# Antibody substitutions against an Arabidopsis Gnk2-homologous domain

The target is the Gnk2-homologous domain of probable cysteine-rich repeat secretory protein 6 from Arabidopsis thaliana.

Target sequence: QPSQNLTDCNQFPDTYQSNRNTVLSTLRNHSSLGSYYFNATAGLSPNTVYGMFLCIGNISKTSCSNCVHSATLEMDKSCESHDTSFMFSDECMVRYSDNSF

Starting antibody Fv, numbered sequentially along each chain: VH: EVQLVQSGAEVKKPGASVKVSCKASGYTLTIQFFHWVRQAPGQGLEWIGGIQMVFRITKYRQKFQGRVTMTADTSTSTVYMELSSLRSEDTAVYYCARLRSRPTPNRFVYAIDVWGQGTLVTVSS VL: DVQVTQSPSSLSASVGDRVTITCRSSQSLLYSSGYDRLSWYLHKPGKAPQLLIYEATKRFSGVPDRFSGSGSGTDFTLTISSLQPEDFATYYCMQLYGFPVTFGQGTKVEIK

Nothing here is measured in the laboratory: structures and binding outcomes alike are a model's predictions.

## 1. Heavy-chain N106A

What does trimming a CDR-H3 side chain with heavy-chain N106A do?

Result: Predicted binding is essentially unchanged, and the starting antibody remains the current lead. Asn106 only grazes target Ser70 and Glu74, and alanine still grazes Glu74, so the amide probably contributes little.

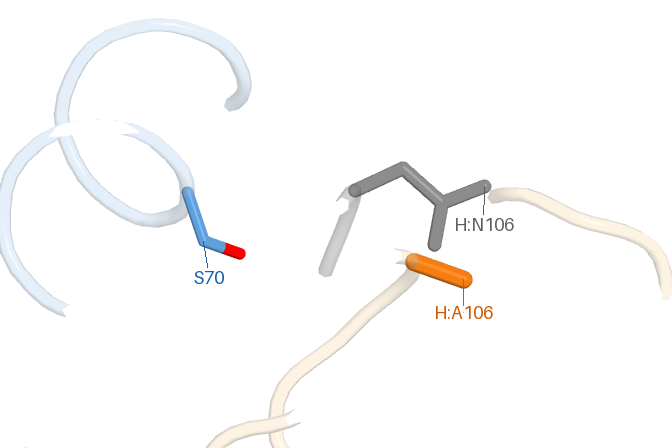
Heavy-chain N106A near target Ser70, with the old side chain gray, the new one orange and target residues blue. Only one of the repeated predictions is pictured each time, with dashes for its possible hydrogen bonds; the text counts only contacts that most of the models share.

## 2. Light-chain Y31S

How does CDR-L1 respond when light-chain Y31S removes an aromatic ring?

Result: Predicted binding is probably reduced, and the substitution is dropped. Tyr31 rests against Glu74 on the target's helix, which serine scarcely reaches. Losing that packing may be the cost, although heavy-chain Phe33 also leaves target Phe88.

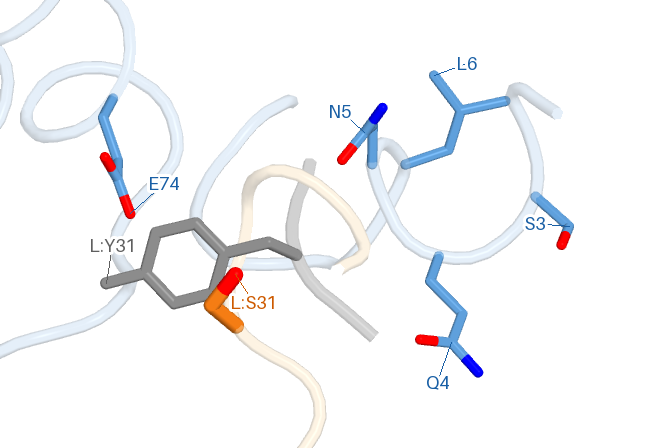
Light-chain Y31S with target Glu74 and Ser3 through Leu6.

## 3. Heavy-chain P103Y + light-chain Y31S + Y97R

What if light-chain Y31S + Y97R accompany heavy-chain P103Y?

Result: The model finds binding about as likely as before, so the current lead stays. In a shifted pose, heavy-chain Tyr103 keeps proline's contacts with target Cys67 and Glu91 and adds hydrogen bonds to Asn66, Ser70 and Asp90. Light-chain Arg97, replacing a loosely engaged CDR-L3 tyrosine, forms a salt bridge with target Glu74. These gains may offset the packing lost with light-chain Tyr31.

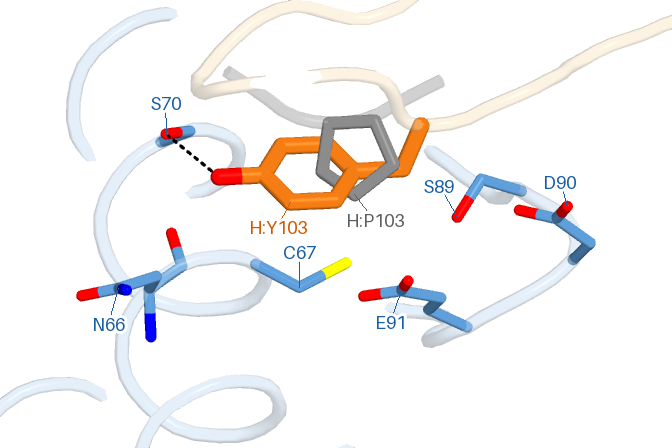
Heavy-chain P103Y among target Asn66, Cys67, Ser70, Asp90 and Glu91.

## 4. Heavy-chain S101Y + T104Y

What happens when heavy-chain S101Y + T104Y put two rings into CDR-H3?

Result: Predicted binding is greatly reduced, and both are discarded. Ser101 hydrogen-bonds to target Phe88 and Asp90, and the Thr104 backbone to target Ser70. With the tyrosines, the model cannot place the antibody reliably. Crowding of a close-fitting loop is plausible, but neither substitution can be blamed alone.

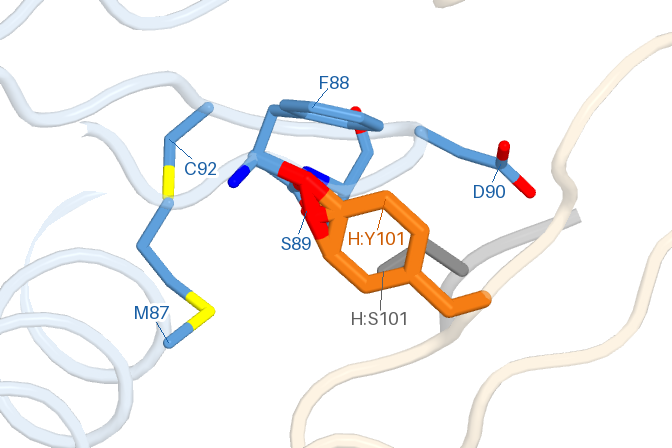
Heavy-chain S101Y beside target Met87 through Asp90 and Cys92.

## 5. Heavy-chain R100K

Does exchanging one positive CDR-H3 residue for another, heavy-chain R100K, matter?

Result: Predicted binding holds steady, and arginine stays. Lysine preserves the salt bridge to target Asp90 without arginine's additional packing there, suggesting that charge counts for more than exact shape.

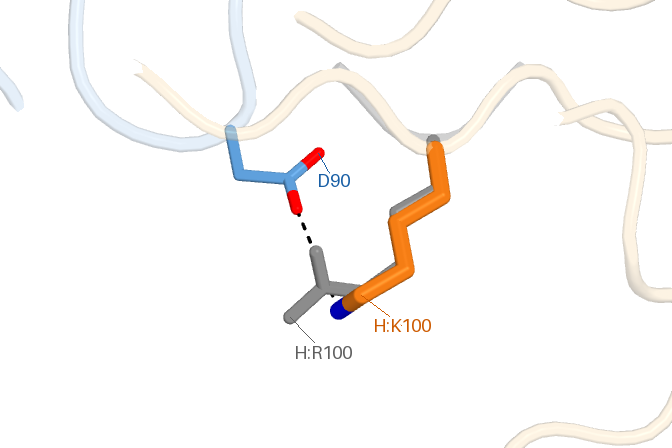
Heavy-chain R100K beside target Asp90.

## 6. Heavy-chain P103L + light-chain S32G + P100R

How does a design with heavy-chain P103L + light-chain S32G + P100R fare?

Result: Predicted binding is improved, and this becomes the current lead. Heavy-chain Pro103 touches target Cys67, Ser89 and Glu91, whereas leucine lies against Cys67 and Ser70 on the helix. Light-chain Gly32 gives up serine's contact with target Lys77, and light-chain position 100 has no consistent contact before or after. The pose shifts, perhaps because removing two prolines and adding a glycine lets the loops settle differently. The credit belongs to the combination.

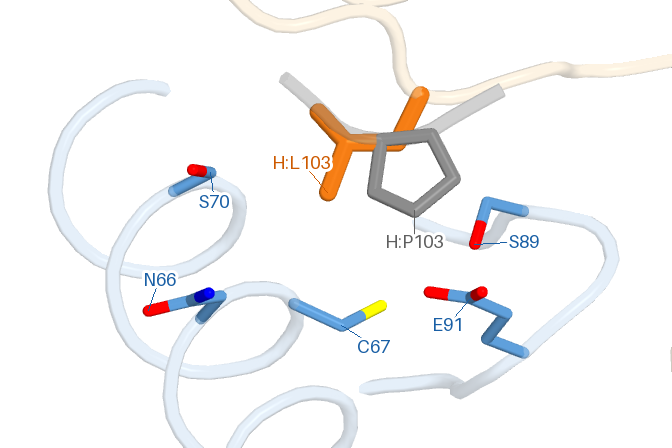
Heavy-chain P103L among target Cys67, Ser70, Ser89 and Glu91.

## 7. Heavy-chain S101G + light-chain V101L

What follows from heavy-chain S101G + light-chain V101L, one in each CDR3?

Result: The design is more likely to bind, by the model, and both substitutions are carried forward. Glycine loses serine's contacts with target Phe88 but keeps the backbone hydrogen bond to Asp90. Heavy-chain Tyr110 now bonds to the backbone of target Phe88, and heavy-chain Phe108 reaches target Cys67. Glycine may let the loop fit more closely, though an indirect effect of light-chain Leu101, which like valine makes no lasting contact, is also possible.

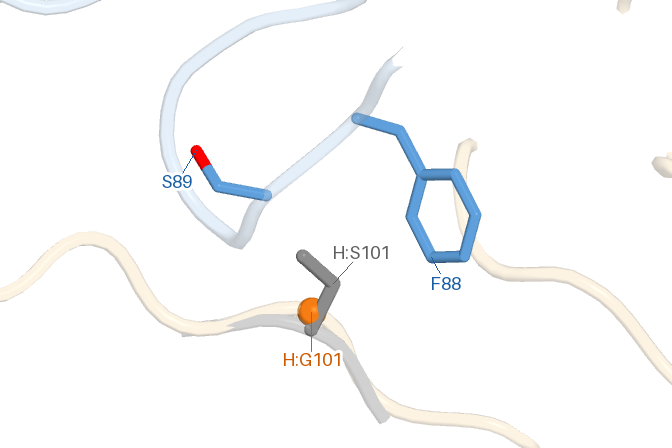
Heavy-chain S101G beside target Phe88 and Ser89.

## 8. Light-chain G98R

What does a positive charge in CDR-L3, from light-chain G98R, do?

Result: Predicted binding hardly moves, so glycine is retained. Where glycine only brushes target Glu80, arginine forms salt bridges with Glu80 and Asp83. The cost of taking these charges out of water may cancel their attraction.

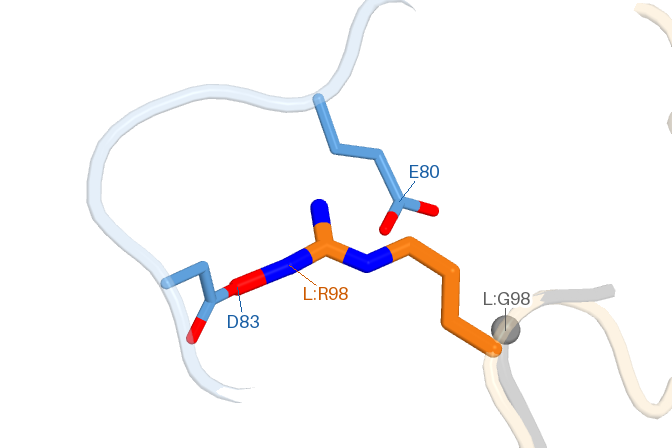
Light-chain G98R with target Glu80 and Asp83.

## 9. Heavy-chain L29H

How does CDR-H1 take the more polar side chain of heavy-chain L29H?

Result: Modelled binding is about the same, and the current lead stands. Leucine's packing against target Ile56 and Asp90 disappears with histidine. Heavy-chain Tyr27 and Thr30 pick up contacts with that aspartate, which may compensate.

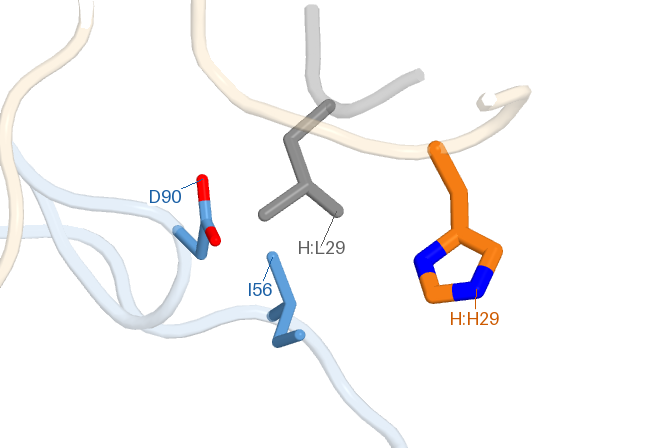
Heavy-chain L29H near target Ile56 and Asp90.

## 10. Heavy-chain I31W + F108W + Y110M

What comes of reshaping three packing residues with heavy-chain I31W + F108W + Y110M?

Result: Predicted binding is effectively unchanged, and none is kept. Ile31 touches target Asp90, Cys92 and Met93, while tryptophan spreads across Leu54 to Ile56, Phe88 and Glu91 to Met93. Trp108 keeps phenylalanine's partners and adds a hydrogen bond to target Ser70. Met110 still meets target Phe88 but loses tyrosine's hydrogen bond, and heavy-chain Phe33 also leaves that residue. Gains and losses may balance.

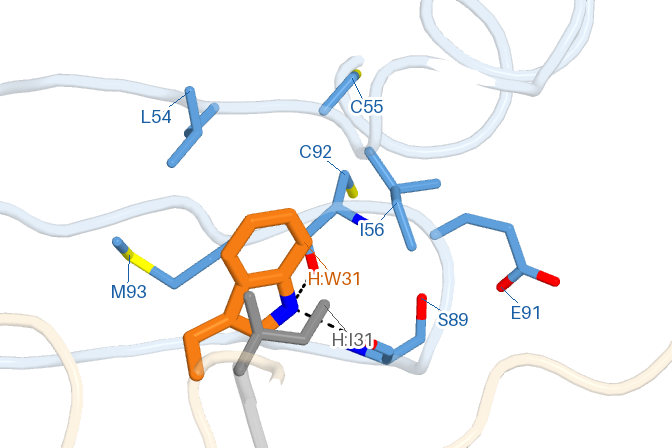
Heavy-chain I31W among target Leu54, Ile56, Ser89, Cys92 and Met93.

## 11. Heavy-chain V54Y + light-chain G32N

What is the effect of enlarging two residues with heavy-chain V54Y + light-chain G32N?

Result: The model sees little difference in binding, leaving the current lead in place. In CDR-H2, tyrosine contacts target Met93 just as valine does. Light-chain Asn32 reaches beyond glycine to target Leu6, Lys77 and the Glu74 backbone, but light-chain Phe99 loses target Phe88, possibly evening things out.

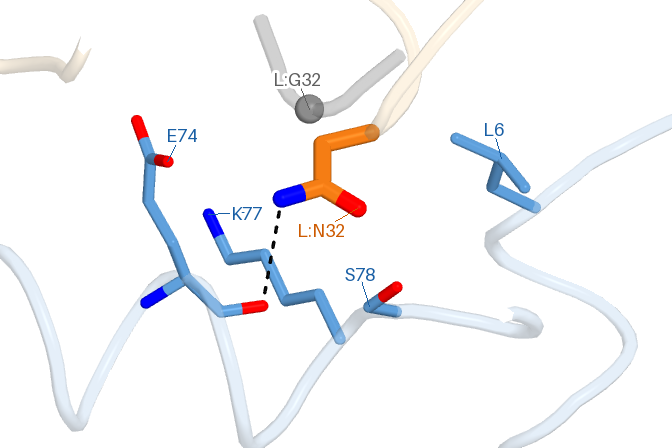
Light-chain G32N with target Leu6, Glu74, Lys77 and Ser78.

## 12. Heavy-chain R102T

Does removing a CDR-H3 charge with heavy-chain R102T make a difference?

Result: Predicted binding stays level, and the substitution is not adopted. Both side chains merely skim target Ser89. Unlike heavy-chain Arg100, this arginine has no salt bridge with the target to lose.

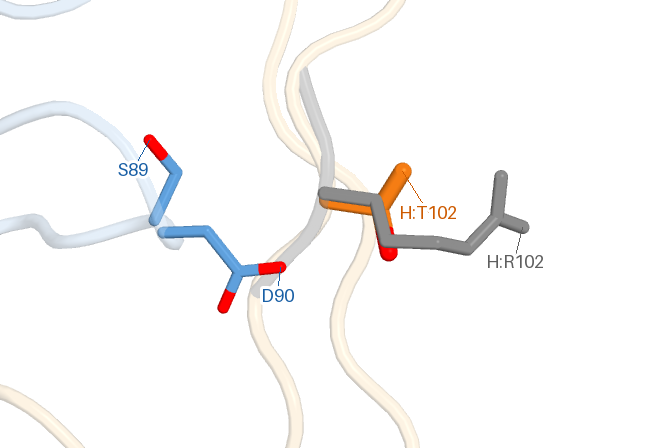
Heavy-chain R102T near target Ser89 and Asp90.

## 13. Light-chain Y31S

How does light-chain Y31S behave in the current lead?

Result: Predicted binding is slightly improved, and serine is carried forward. Tyrosine's packing against target Glu74 and Met87 goes, and serine makes no stable contact, but the backbone of heavy-chain Phe108 gains a hydrogen bond to target Glu74. The starting antibody already has that bond, which may be why the same substitution probably reduces predicted binding in design 2.

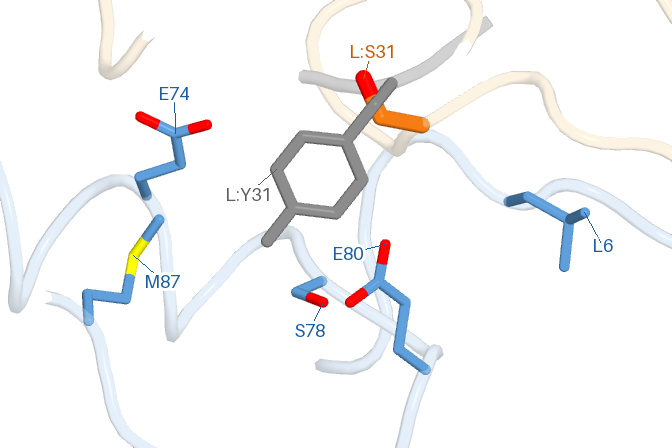
Light-chain Y31S with target Leu6, Glu74, Glu80 and Met87.

## 14. Heavy-chain I31L + light-chain F99Q

What do heavy-chain I31L + light-chain F99Q do at two nonpolar positions?

Result: Binding is predicted to be much the same, so neither is kept. Heavy-chain Leu31 retains target Ile56 and Cys92 and adds Met93. Light-chain Gln99 largely gives up phenylalanine's packing against target Phe86 and Phe88. That ring may be dispensable, or gains elsewhere may mask its loss.

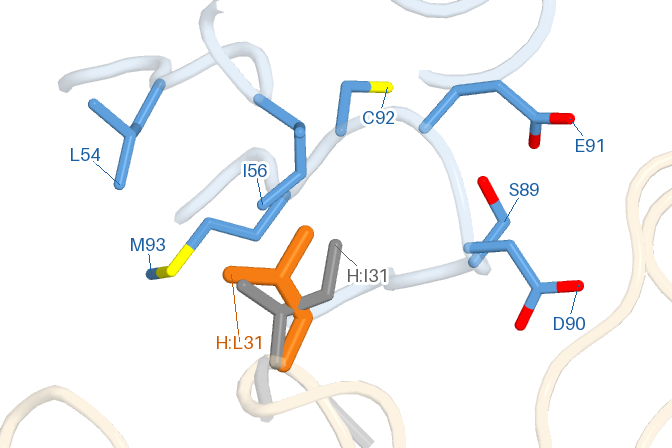
Heavy-chain I31L among target Leu54, Ile56, Cys92 and Met93.

## 15. Heavy-chain R107H + light-chain G98V

Where does the pair heavy-chain R107H + light-chain G98V take the design?

Result: Predicted binding is about unchanged, and the current lead remains. Arginine and histidine alike sit at the fringe of target Glu74. Valine replaces glycine's glancing contact with target Glu80 by packing against Thr84, apparently too small a gain to register.

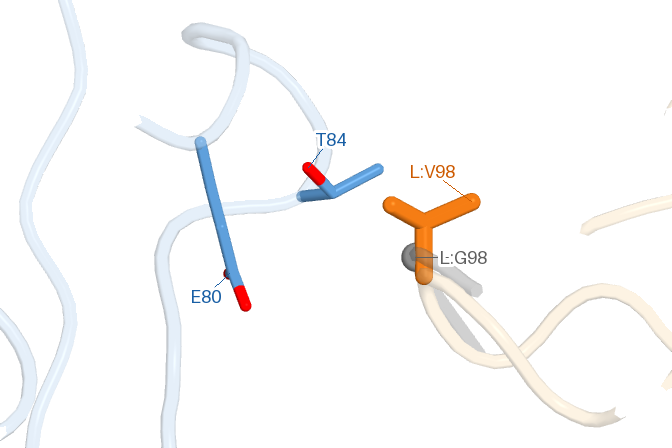
Light-chain G98V near target Glu80 and Thr84.

## 16. Heavy-chain L29S + light-chain R37D + Y97R

What if heavy-chain L29S + light-chain R37D + Y97R shorten one side chain and rearrange charges?

Result: The design is about equally likely to bind, by the model, and is set aside. Heavy-chain Ser29 loses leucine's contact with target Ile56. Light-chain Arg37 and Tyr97 both engage target Glu80, by a salt bridge and a hydrogen bond respectively. Their replacements leave it, with Arg97 bonding instead to target Ser3 and Gln4. The Glu80 contacts therefore seem replaceable.

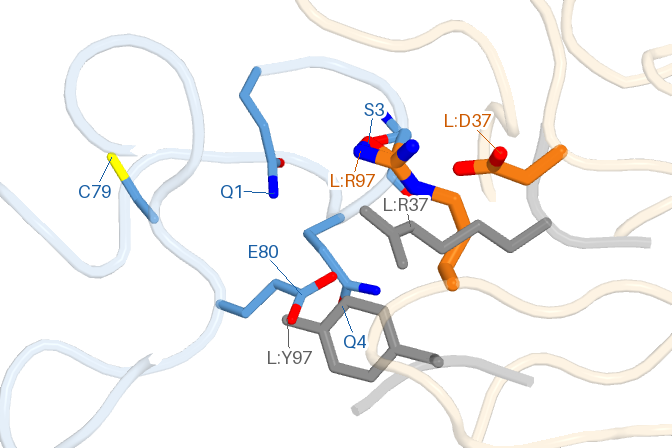
Light-chain R37D + Y97R with target Gln1, Ser3, Gln4, Cys79 and Glu80.

## 17. Heavy-chain K59Y + light-chain Y97S

How does adding one tyrosine and removing another, heavy-chain K59Y + light-chain Y97S, play out?

Result: No clear change in binding is predicted, and the current lead is retained. Heavy-chain Lys59 lies against target Phe86, whereas tyrosine only brushes Thr84. Light-chain Ser97 loses the packing and hydrogen bond at target Glu80, again suggesting that these contacts are optional.

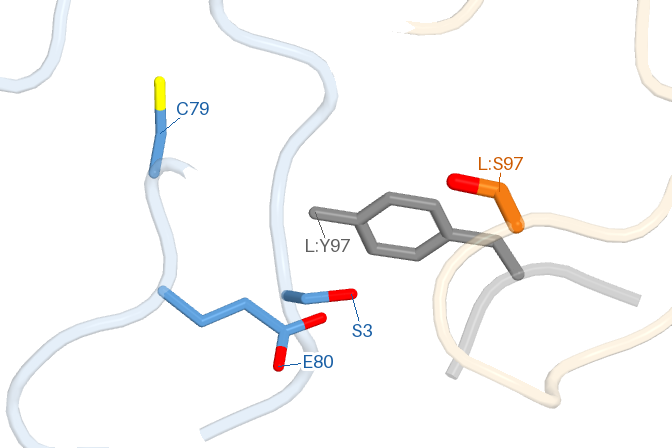
Light-chain Y97S near target Ser3, Cys79 and Glu80.

## 18. Heavy-chain L29D + G101L + light-chain Y97K

What happens with heavy-chain L29D + G101L + light-chain Y97K?

Result: Predicted binding is sharply reduced, and the design is rejected. Heavy-chain Leu101 meets target Phe88 but loses glycine's backbone hydrogen bond to Asp90. Heavy-chain Asp29 loosens the contact with target Ile56 and brings a like charge near Asp90, while light-chain Lys97 scarcely reaches target Glu80. Other substitutions at those two positions are tolerated, so bulk at heavy-chain 101, shared with design 4, is the likeliest cause, though it is never tested alone.

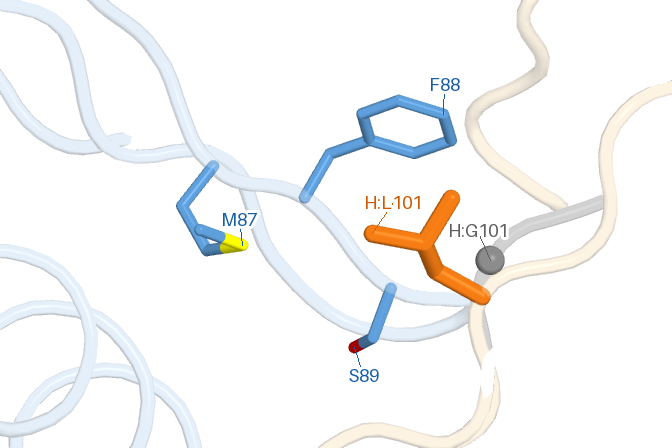
Heavy-chain G101L beside target Met87, Phe88 and Ser89.

## What this target wants from a binder

Design 13 is the best overall, far more likely to bind than the start, by the model. It carries heavy-chain S101G + P103L and light-chain Y31S + S32G + P100R + V101L.

Its sequence: VH: EVQLVQSGAEVKKPGASVKVSCKASGYTLTIQFFHWVRQAPGQGLEWIGGIQMVFRITKYRQKFQGRVTMTADTSTSTVYMELSSLRSEDTAVYYCARLRGRLTPNRFVYAIDVWGQGTLVTVSS VL: DVQVTQSPSSLSASVGDRVTITCRSSQSLLSGSGYDRLSWYLHKPGKAPQLLIYEATKRFSGVPDRFSGSGSGTDFTLTISSLQPEDFATYYCMQLYGFRLTFGQGTKVEIK

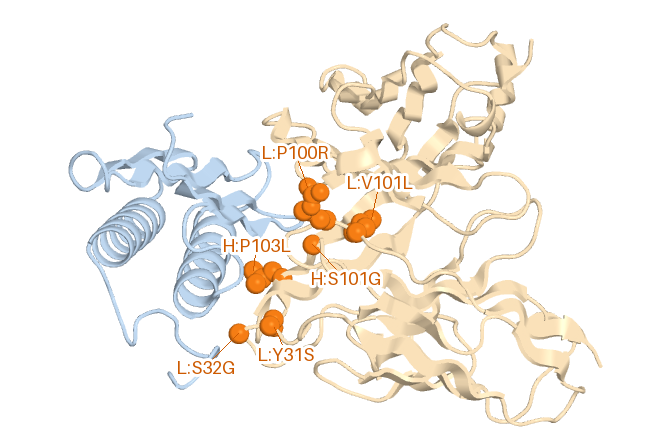
The final complex, with the target pale blue, the antibody pale orange and side chains that differ from the start as orange spheres.

The predictions favor an interface centered on target Phe86 through Asp90. Heavy-chain Phe33, Ile57, Leu99 and Tyr110 cover its two phenylalanines with nonpolar surface, while a large aromatic at heavy-chain 108 spans this stretch and the neighboring helix. Leucine at heavy-chain 103 meets target Cys67, and hydrophobic residues at heavy-chain 31 and 55 cover target Met52, Leu54, Ile56, Cys92 and Met93.

Target Asp90 appears to be the polar anchor. The favored arrangement gives it a positive residue at heavy-chain 100, a hydrogen bond from heavy-chain Gln32 and a backbone partner in a very small residue at heavy-chain 101. Serine at light-chain 31 is slightly favored, but only in the remodelled interface.

The predictions chiefly warn against bulk at heavy-chain 101, present in both designs with large losses. They offer little reward for extra salt bridges around target Glu80, or for larger rings where packing already exists.